# A nanobody against a phage tail assembly chaperone

The target is a tail assembly chaperone from an uncultured Caudovirales phage, possibly a single domain of it.

Target sequence: MTDLSNFIPTSDTITVLLKNPTTDEYIKKDDGTEMSITVYATHSKEYKAAMHEQTNKRIAKAQKLKKNMTFSAEDIEAATIEIVAKTTKDWDVQFNKKSLKFSVAEAISLYEKLPFVREQVAEAQEDYTSFLKL

Starting nanobody, numbered sequentially along the chain: QVQLQESGGGLVQPGGSLRLSCAASGSTISNYNVGWYRQVPGKERELVATITSDGDTNFADSARGRFTISRGNAKNTVYLQMNNLKPEDTAVYYCWSARGLFLFLGTWGQGTQVTVSS

Predicted structure:
Amino acid sequence: MTDLSNFIPTSDTITVLLKNPTTDEYIKKDDGTEMSITVYATHSKEYKAAMHEQTNKRIAKAQKLKKNMTFSAEDIEAATIEIVAKTTKDWDVQFNKKSLKFSVAEAISLYEKLPFVREQVAEAQEDYTSFLKL
Amino acid sequence: QVQLQESGGGLVQPGGSLRLSCAASGSTISNYNVGWYRQVPGKERELVATITSDGDTNFADSARGRFTISRGNAKNTVYLQMNNLKPEDTAVYYCWSARGLFLFLGTWGQGTQVTVSS
């Protein structure tokens, strides 16, 4: 018997194992372990807070500029990178053969340089079923 | 959540016209800002035209005077009318929509190919 309580998420984060976009194989560090990124799910308090902050800033800007609403592809990309970076909790990745220390600034840079990483992380954030115990 | 499906692309001669459609499902598109973008392989996606939920329109320099953008309320669809097409208009055309200023929640369609060649 399926109960509605079975659909309540059991976690607010997920650790994403990065895949090579060409081969679909897991990307590994020099020591043979997988590279990973841990992110907050879209239902989490942390994600919702980041969403509201970005939204409020854009509303305020639009009001000041009398709705000079630019929807350039660059603006769309920048907004997407920002939200994913600010909702990244931590990572275990190598760049230029060294462990890359996590910060939001480093996440913005990495997600800008490597869109496939950002895409894998964002897809995982939105997959509600990954946070269920079923 | 809104889903977008583009149509109306194809092969056309220089000077010809095409009308692209962005059909929305899952929500009423009139509440959304909608944009048309195009992408040539190996290049970044570029803005062509936008229409806000309030009806304000904007066009890239390359499209001004040749393209128009409009809404079809009865069909939950946004249209891009492209006139006087040139070979440099050849690209995959994508529809994008987002509510208000929520750019990161925007949705892209799958794209439709436009080819302008003799």

Every structure and binding verdict here comes from computation rather than experiment.

## CDR3 and the surroundings of target Phe71

Would the starting binder bind better or worse after G100P/L101E?

Result: Worse, the prediction says, so the start remains the running best. In CDR3, binder Gly100 grazes target Met69 and Phe71, while Leu101 lies against target Arg58, Ile59 and Met69. Proline stiffens the backbone and glutamate adds charge, but the model cannot place this design reliably, so neither can be singled out.

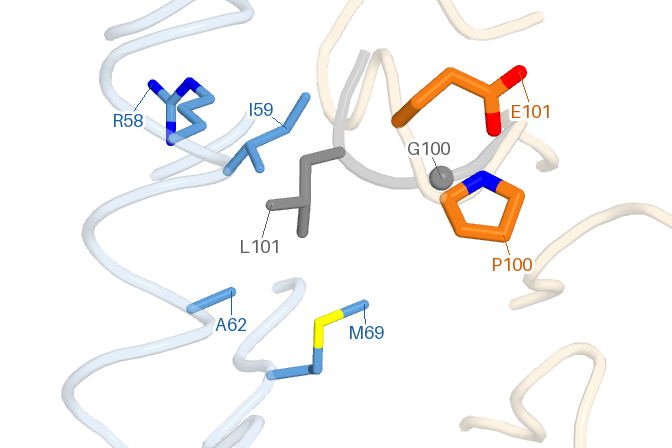
G100P/L101E on the earlier design's pose near target Arg58, Ile59 and Met69, with old side chains gray, new ones orange and target residues blue. The close-ups each come from a single predicted structure, whose polar contacts are dashed; only those that persist from model to model count as bonds in the text.

Does W96I/F104S raise, lower or preserve binding?

Result: It lowers predicted binding and is dropped. Binder Trp96 covers target Phe71 and Ile76, and Phe104 reaches target Met51, Gln54, Ala79 and Ile83. Removing both rings may strip away too much nonpolar surface, though the new pose is too uncertain to tell.

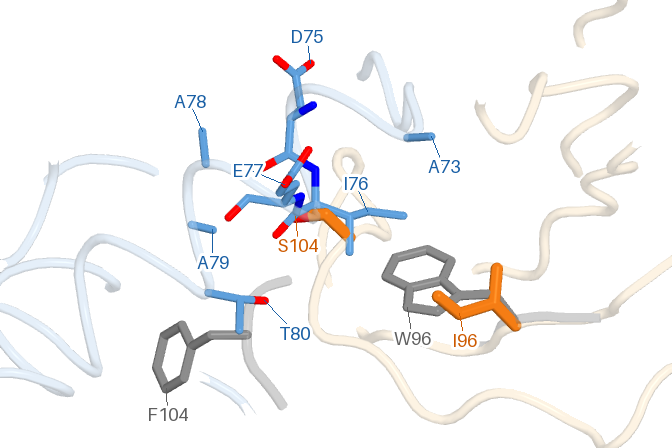
W96I/F104S on the earlier pose, near target Ile76, Ala79 and Thr80.

How does T50R/F102Q/L103F compare with the running best?

Result: It probably underperforms and is set aside. Binder Thr50, in CDR2, meets target Phe71; Phe102 meets target Thr55; and Leu103 sits among target Arg58, Phe71 and Asp75. Larger residues at 50 and 103 could crowd Phe71, but no dependable pose confirms this.

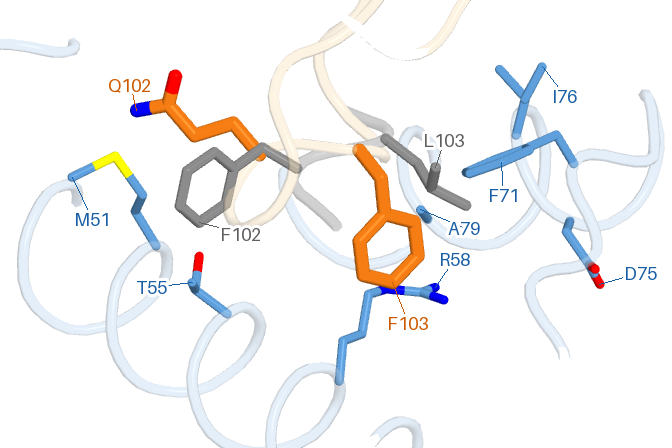
F102Q and L103F on the earlier pose, near target Thr55, Arg58 and Phe71.

Were the binder to carry N33F/L103F, how would it fare?

Result: Likely worse than the running best, which stays. Binder Asn33, in CDR1, and Leu103 both touch target Phe71. Aromatic rings can stack well when they have room, and these may lack it. The model leaves their contacts unresolved.

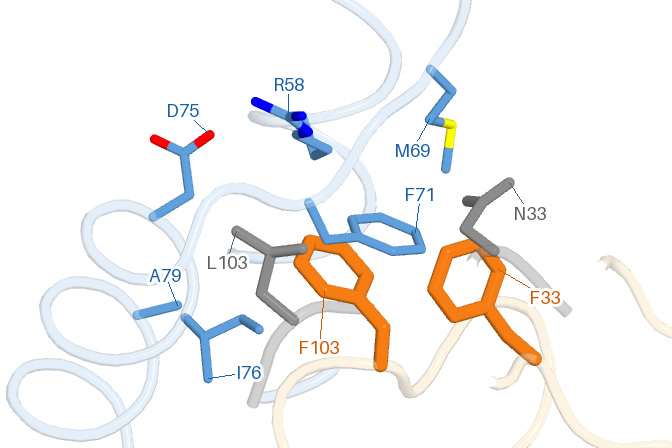
N33F/L103F with target Arg58, Met69, Phe71 and Asp75.

## The middle of CDR3 and its neighbours

Is binding lost with L103I/F104G?

Result: No, predicted binding improves, and this becomes the running best. Binder Ile103 keeps leucine's contacts with target Arg58, Phe71 and Asp75 and adds Ala79. Gly104 only brushes the target, but binder Leu105 now reaches target Met51, which the lost ring used to cover. Glycine may let the loop settle differently, although the two substitutions cannot be credited separately.

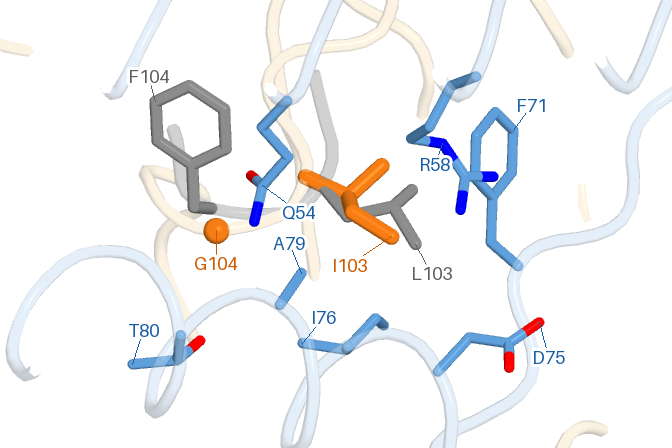
L103I/F104G with target Gln54, Arg58, Phe71 and Ala79.

Is W96V/I103V harmful or helpful to the complex?

Result: Very harmful in the prediction, so it is discarded. Binder Trp96 and Ile103 share target Phe71, and Trp96 also covers target Ile76. Valine is hydrophobic too, but may be too short to fill these spaces. No trustworthy pose emerges.

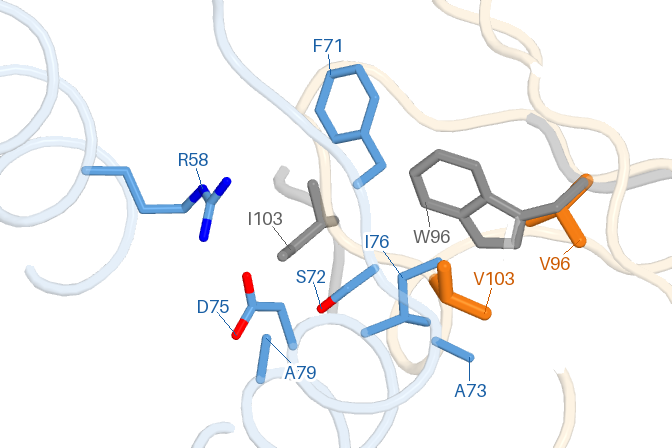
W96V/I103V on the earlier pose, near target Phe71, Ile76 and Ala79.

Would binding be better or worse after N33T/T50E/L101T?

Result: Far worse, as modelled, and the running best holds. Binder Asn33 and Thr50 flank target Phe71, while Leu101 touches target Arg58, Ile59 and Met69. A charge at 50 beside a nonpolar ring could be costly, but with the binder's position unresolved this is conjecture.

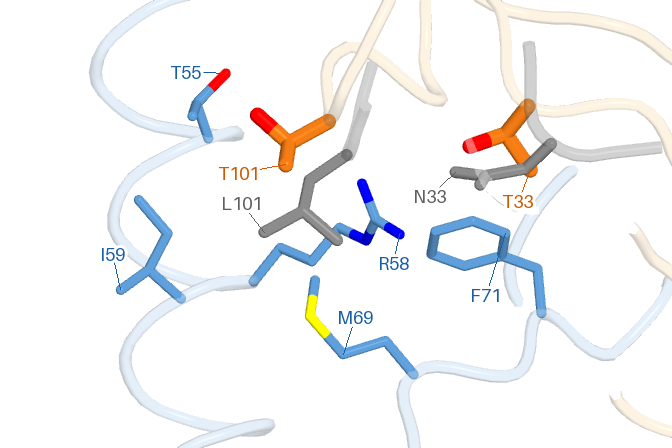
N33T and L101T with target Arg58, Ile59, Met69 and Phe71.

Does L101I/F102K/I103L raise, lower or preserve binding?

Result: It sharply lowers predicted binding and is not kept. Binder Phe102 rests on target Met51 and Thr55, where lysine would bring a charge to a partly nonpolar patch, near target Arg58. The other substitutions alter side-chain branching. Without a reliable pose, any of them could contribute.

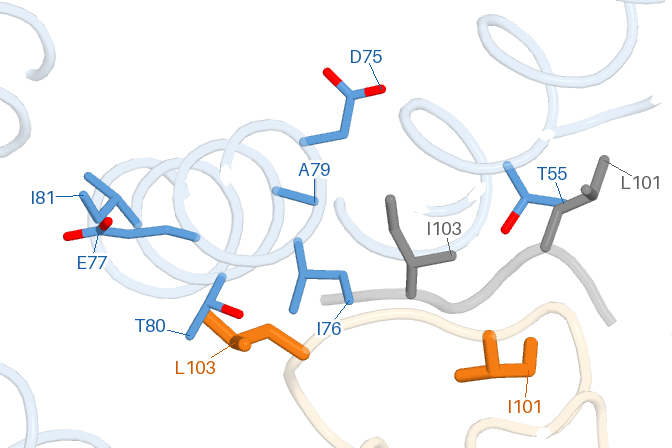
L101I and I103L on the earlier pose, near target Thr55, Ile76 and Ala79.

How does L101V/F102R/I103N measure up to the running best?

Result: It probably falls far short and is dropped. Binder position 102 again takes a positive charge, position 101 shrinks, and polar asparagine replaces the isoleucine touching target Phe71 and Ala79. Lost hydrophobic contact is a plausible cause, though the model cannot settle on an arrangement.

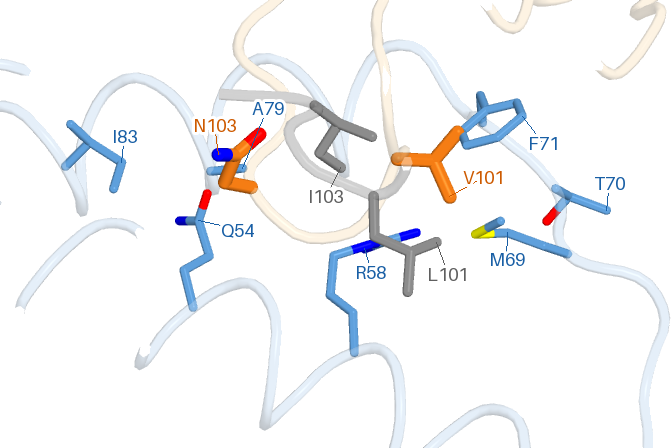
L101V and I103N on the earlier pose, near target Arg58, Met69 and Phe71.

Were the binder to carry I103M/G104H/L105R, how would it fare?

Result: Likely much worse than the running best, which stands. Methionine removes the branching at binder position 103, histidine adds bulk close to target Gln54, Ala79 and Thr80, and arginine replaces the leucine against target Met51. Each could disturb the loop's fit, and the resulting pose is too doubtful to say which does.

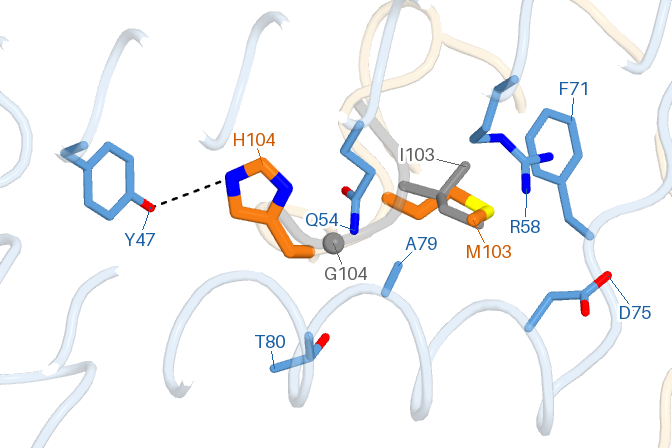
I103M and G104H with target Gln54, Phe71, Ala79 and Thr80.

## The target helix from Met51 to Ile59, and the Phe71 patch

Does D56S/L101E/F102L cost the binder its grip?

Result: No, binding is predicted to gain, and all three substitutions carry forward. Binder Glu101 gives up leucine's contacts with target Ile59 and Met69, but touches Thr55 and forms a salt bridge with Arg58. Binder Leu102 keeps target Met51 and trades Thr55 for Gln54. The binder's Gly104 backbone gains a hydrogen bond to target Gln54, and Leu105 reaches target Ile83. Position 56, in CDR2, makes no lasting contact before or after. L101E also appears in the first design, so its effect may depend on its neighbours.

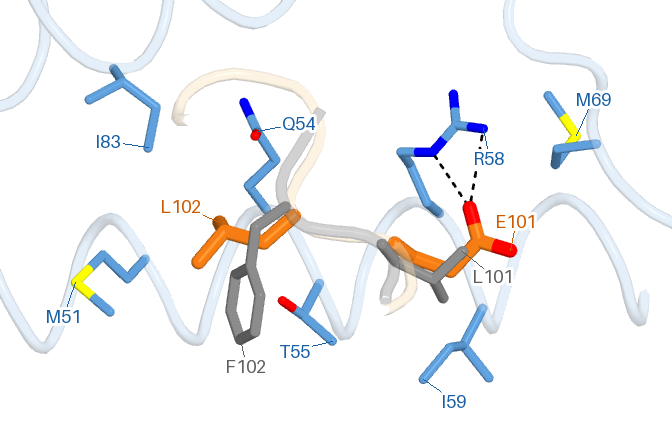
L101E and F102L with target Met51, Gln54, Thr55 and Arg58.

Is W96Y/E101V/I103Y harmful or helpful?

Result: Predicted to be very harmful, and set aside. Valine cannot make binder Glu101's salt bridge to target Arg58. Tyrosine changes the ring at 96 and may overfill the space Ile103 occupies between target Arg58, Phe71, Asp75, Ile76 and Ala79. The new contacts cannot be established.

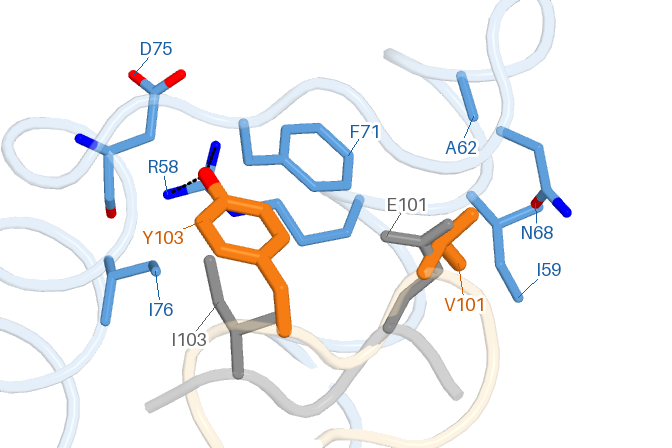
E101V and I103Y with target Arg58, Ile59, Phe71 and Asp75.

Would the binder bind better or worse after T50A/W96F/L102S?

Result: Much worse, by prediction, so the running best stays. Binder Ala50 still touches target Phe71, but Phe96 reaches only target Ile76, losing Phe71. Binder Ser102 exchanges contacts with target Met51 and Gln54 for a hydrogen bond to Thr55, and Glu101's salt bridge disappears. The new bond seems poor compensation for these losses.

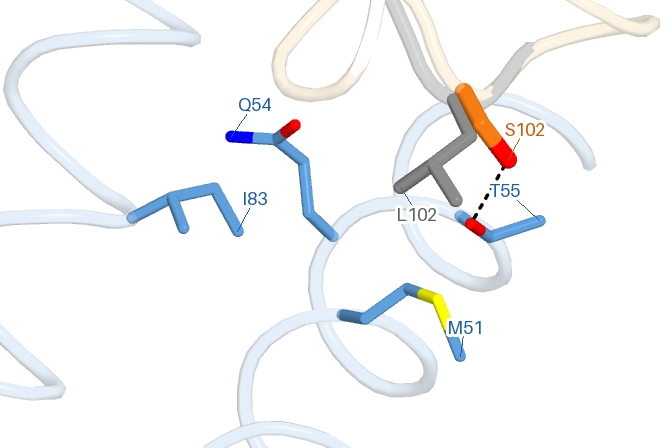
L102S with target Met51, Gln54, Thr55 and Ile83.

Does E101L/L102F/G104F raise, lower or preserve binding?

Result: It lowers computed binding, and these returns to the starting residues are dropped. Binder Leu101 regains target Ile59 and Met69 without the salt bridge, Phe102 keeps only target Met51, and Tyr37 gains side-chain contact with target Phe71. Binder Phe104 covers target Met51, Gln54, Ala79 and Ile83, but glycine's backbone hydrogen bonds to Gln54 and Thr80 vanish. Binder Leu105 also loses target Tyr47, Met51 and Ile83, suggesting that the ring displaces its neighbour.

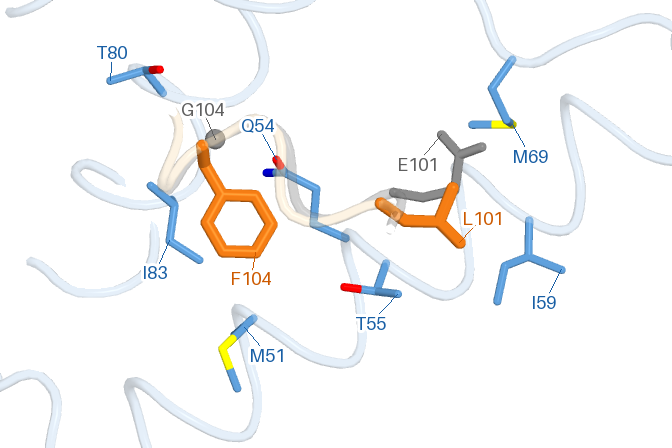
E101L and G104F with target Met51, Gln54, Ile59 and Ile83.

How does T50V/W96I compare with the running best?

Result: It probably underperforms by a wide margin and is not kept. Binder Thr50 and Trp96 both meet target Phe71. Valine is about threonine's size, whereas isoleucine is much smaller than tryptophan, making position 96 the likelier cause. An unresolved pose leaves that an inference.

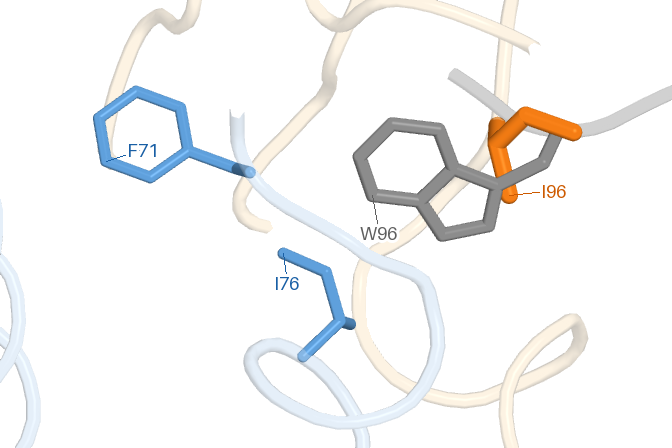
W96I with target Phe71 and Ile76.

## CDR3 around target Met51

Were the binder to carry L102M, how would it fare?

Result: Likely better, and it becomes the running best. Binder Met102 keeps target Met51 but loses Gln54. Binder Glu101 shifts from target Thr55 to Ile59, and Gly104 loses its hydrogen bond to target Thr80. The gain belongs to this lone substitution, yet the contacts do not explain it. Flexible methionine may simply fit this version of the loop well.

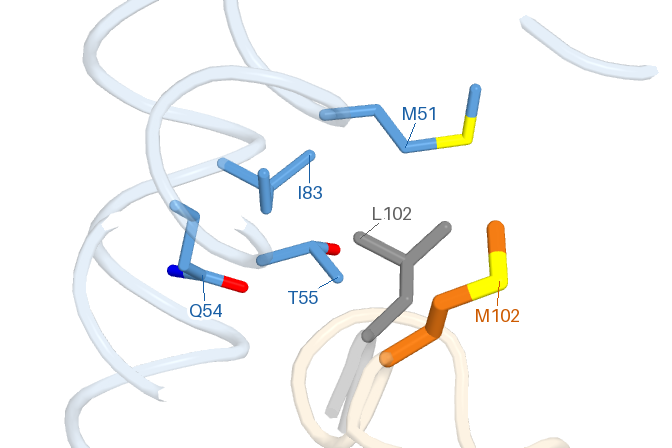
L102M with target Met51, Gln54, Thr55 and Ile83.

Is binding lost with N33V/G100P/L105I?

Result: No, the model shows a gain, and this is the new running best. Binder Val33 offers target Phe71 a nonpolar neighbour. Pro100 leans on that ring, which glycine only grazed, and its backbone hydrogen-bonds to target Arg58. Binder Ile105 retains target Tyr47 and Met51, Glu101 regains target Thr55, and Gly104 recovers its bond to target Thr80. Glu101's salt bridge is lost, so it appears dispensable here. Proline, also present in the first design, may help brace this remodelled loop.

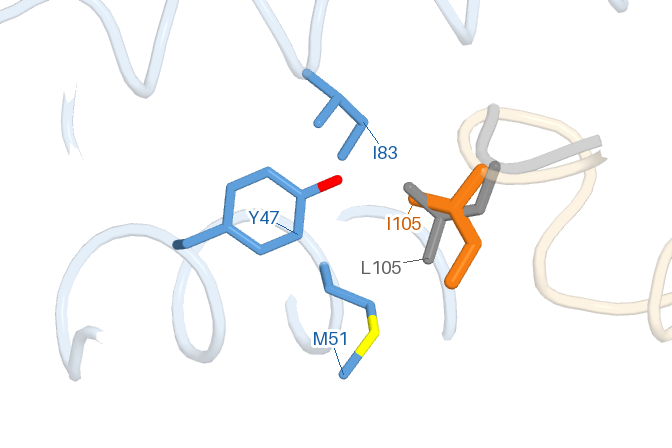
L105I with target Tyr47, Met51 and Ile83.

Is M102L/I105V harmful or helpful to the complex?

Result: Helpful, according to the prediction, and both substitutions are kept. Binder Leu102 touches target Gln54 as well as Met51, while Val105 keeps Met51 and trades target Tyr47 for Ile83. The binder's Ile103 backbone gains a hydrogen bond to target Gln54 as Gly104 loses its bond to Thr80. Since methionine outdid leucine earlier, the preference at 102 may depend on its surroundings, or valine may supply the gain.

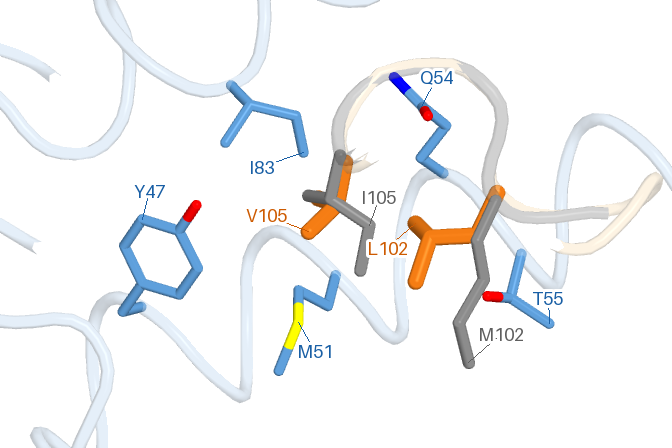
M102L/I105V with target Tyr47, Met51, Gln54 and Ile83.

## The whole interface

The best design overall carries N33V/D56S/G100P/L101E/F102L/L103I/F104G/L105V. It is predicted to bind far better than the start, and its interface is modelled with confidence.

Final sequence: QVQLQESGGGLVQPGGSLRLSCAASGSTISNYVVGWYRQVPGKERELVATITSDGSTNFADSARGRFTISRGNAKNTVYLQMNNLKPEDTAVYYCWSARPELIGVGTWGQGTQVTVSS

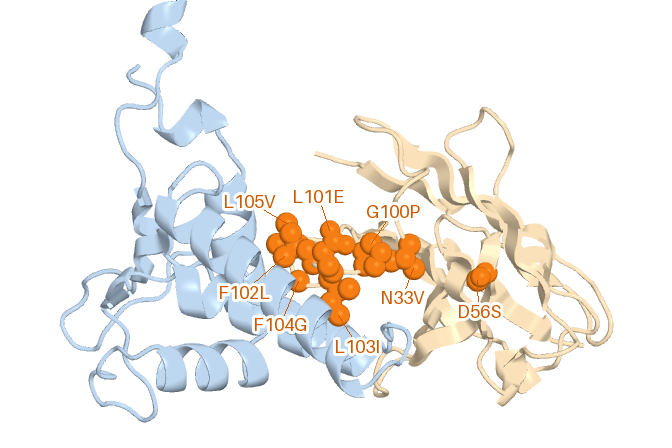
The final complex, with the target pale blue, the binder pale orange and side chains that differ from the start as orange spheres.

What does this target want from a binder? The predictions favor nonpolar cover for target Phe71 and Ile76. Binder Trp96 and Ile103 touch both, Val33 and Pro100 add to Phe71, and framework Tyr37 and Trp108 meet Ile76. Tyr37 also hydrogen-bonds to the Phe71 backbone. Every design that replaces Trp96 or Ile103 fares worse, though always with other substitutions alongside.

Along the target's helices, the predictions favor leucine or methionine at binder position 102 and a compact aliphatic residue at 105, against target Met51 and Ile83. Glycine at 104 seems to leave room for them, and the backbone from 100 to 104 hydrogen-bonds to target Arg58 and Gln54. Glutamate suits 101, beside target Thr55 and Ile59, even without a persistent salt bridge.

The predictions argue against charge at binder positions 50 and 105, positive or polar residues at 102, and rings at 103 or 104. Most of this evidence comes from combined substitutions, so each preference is best judged together with the rest of the loop.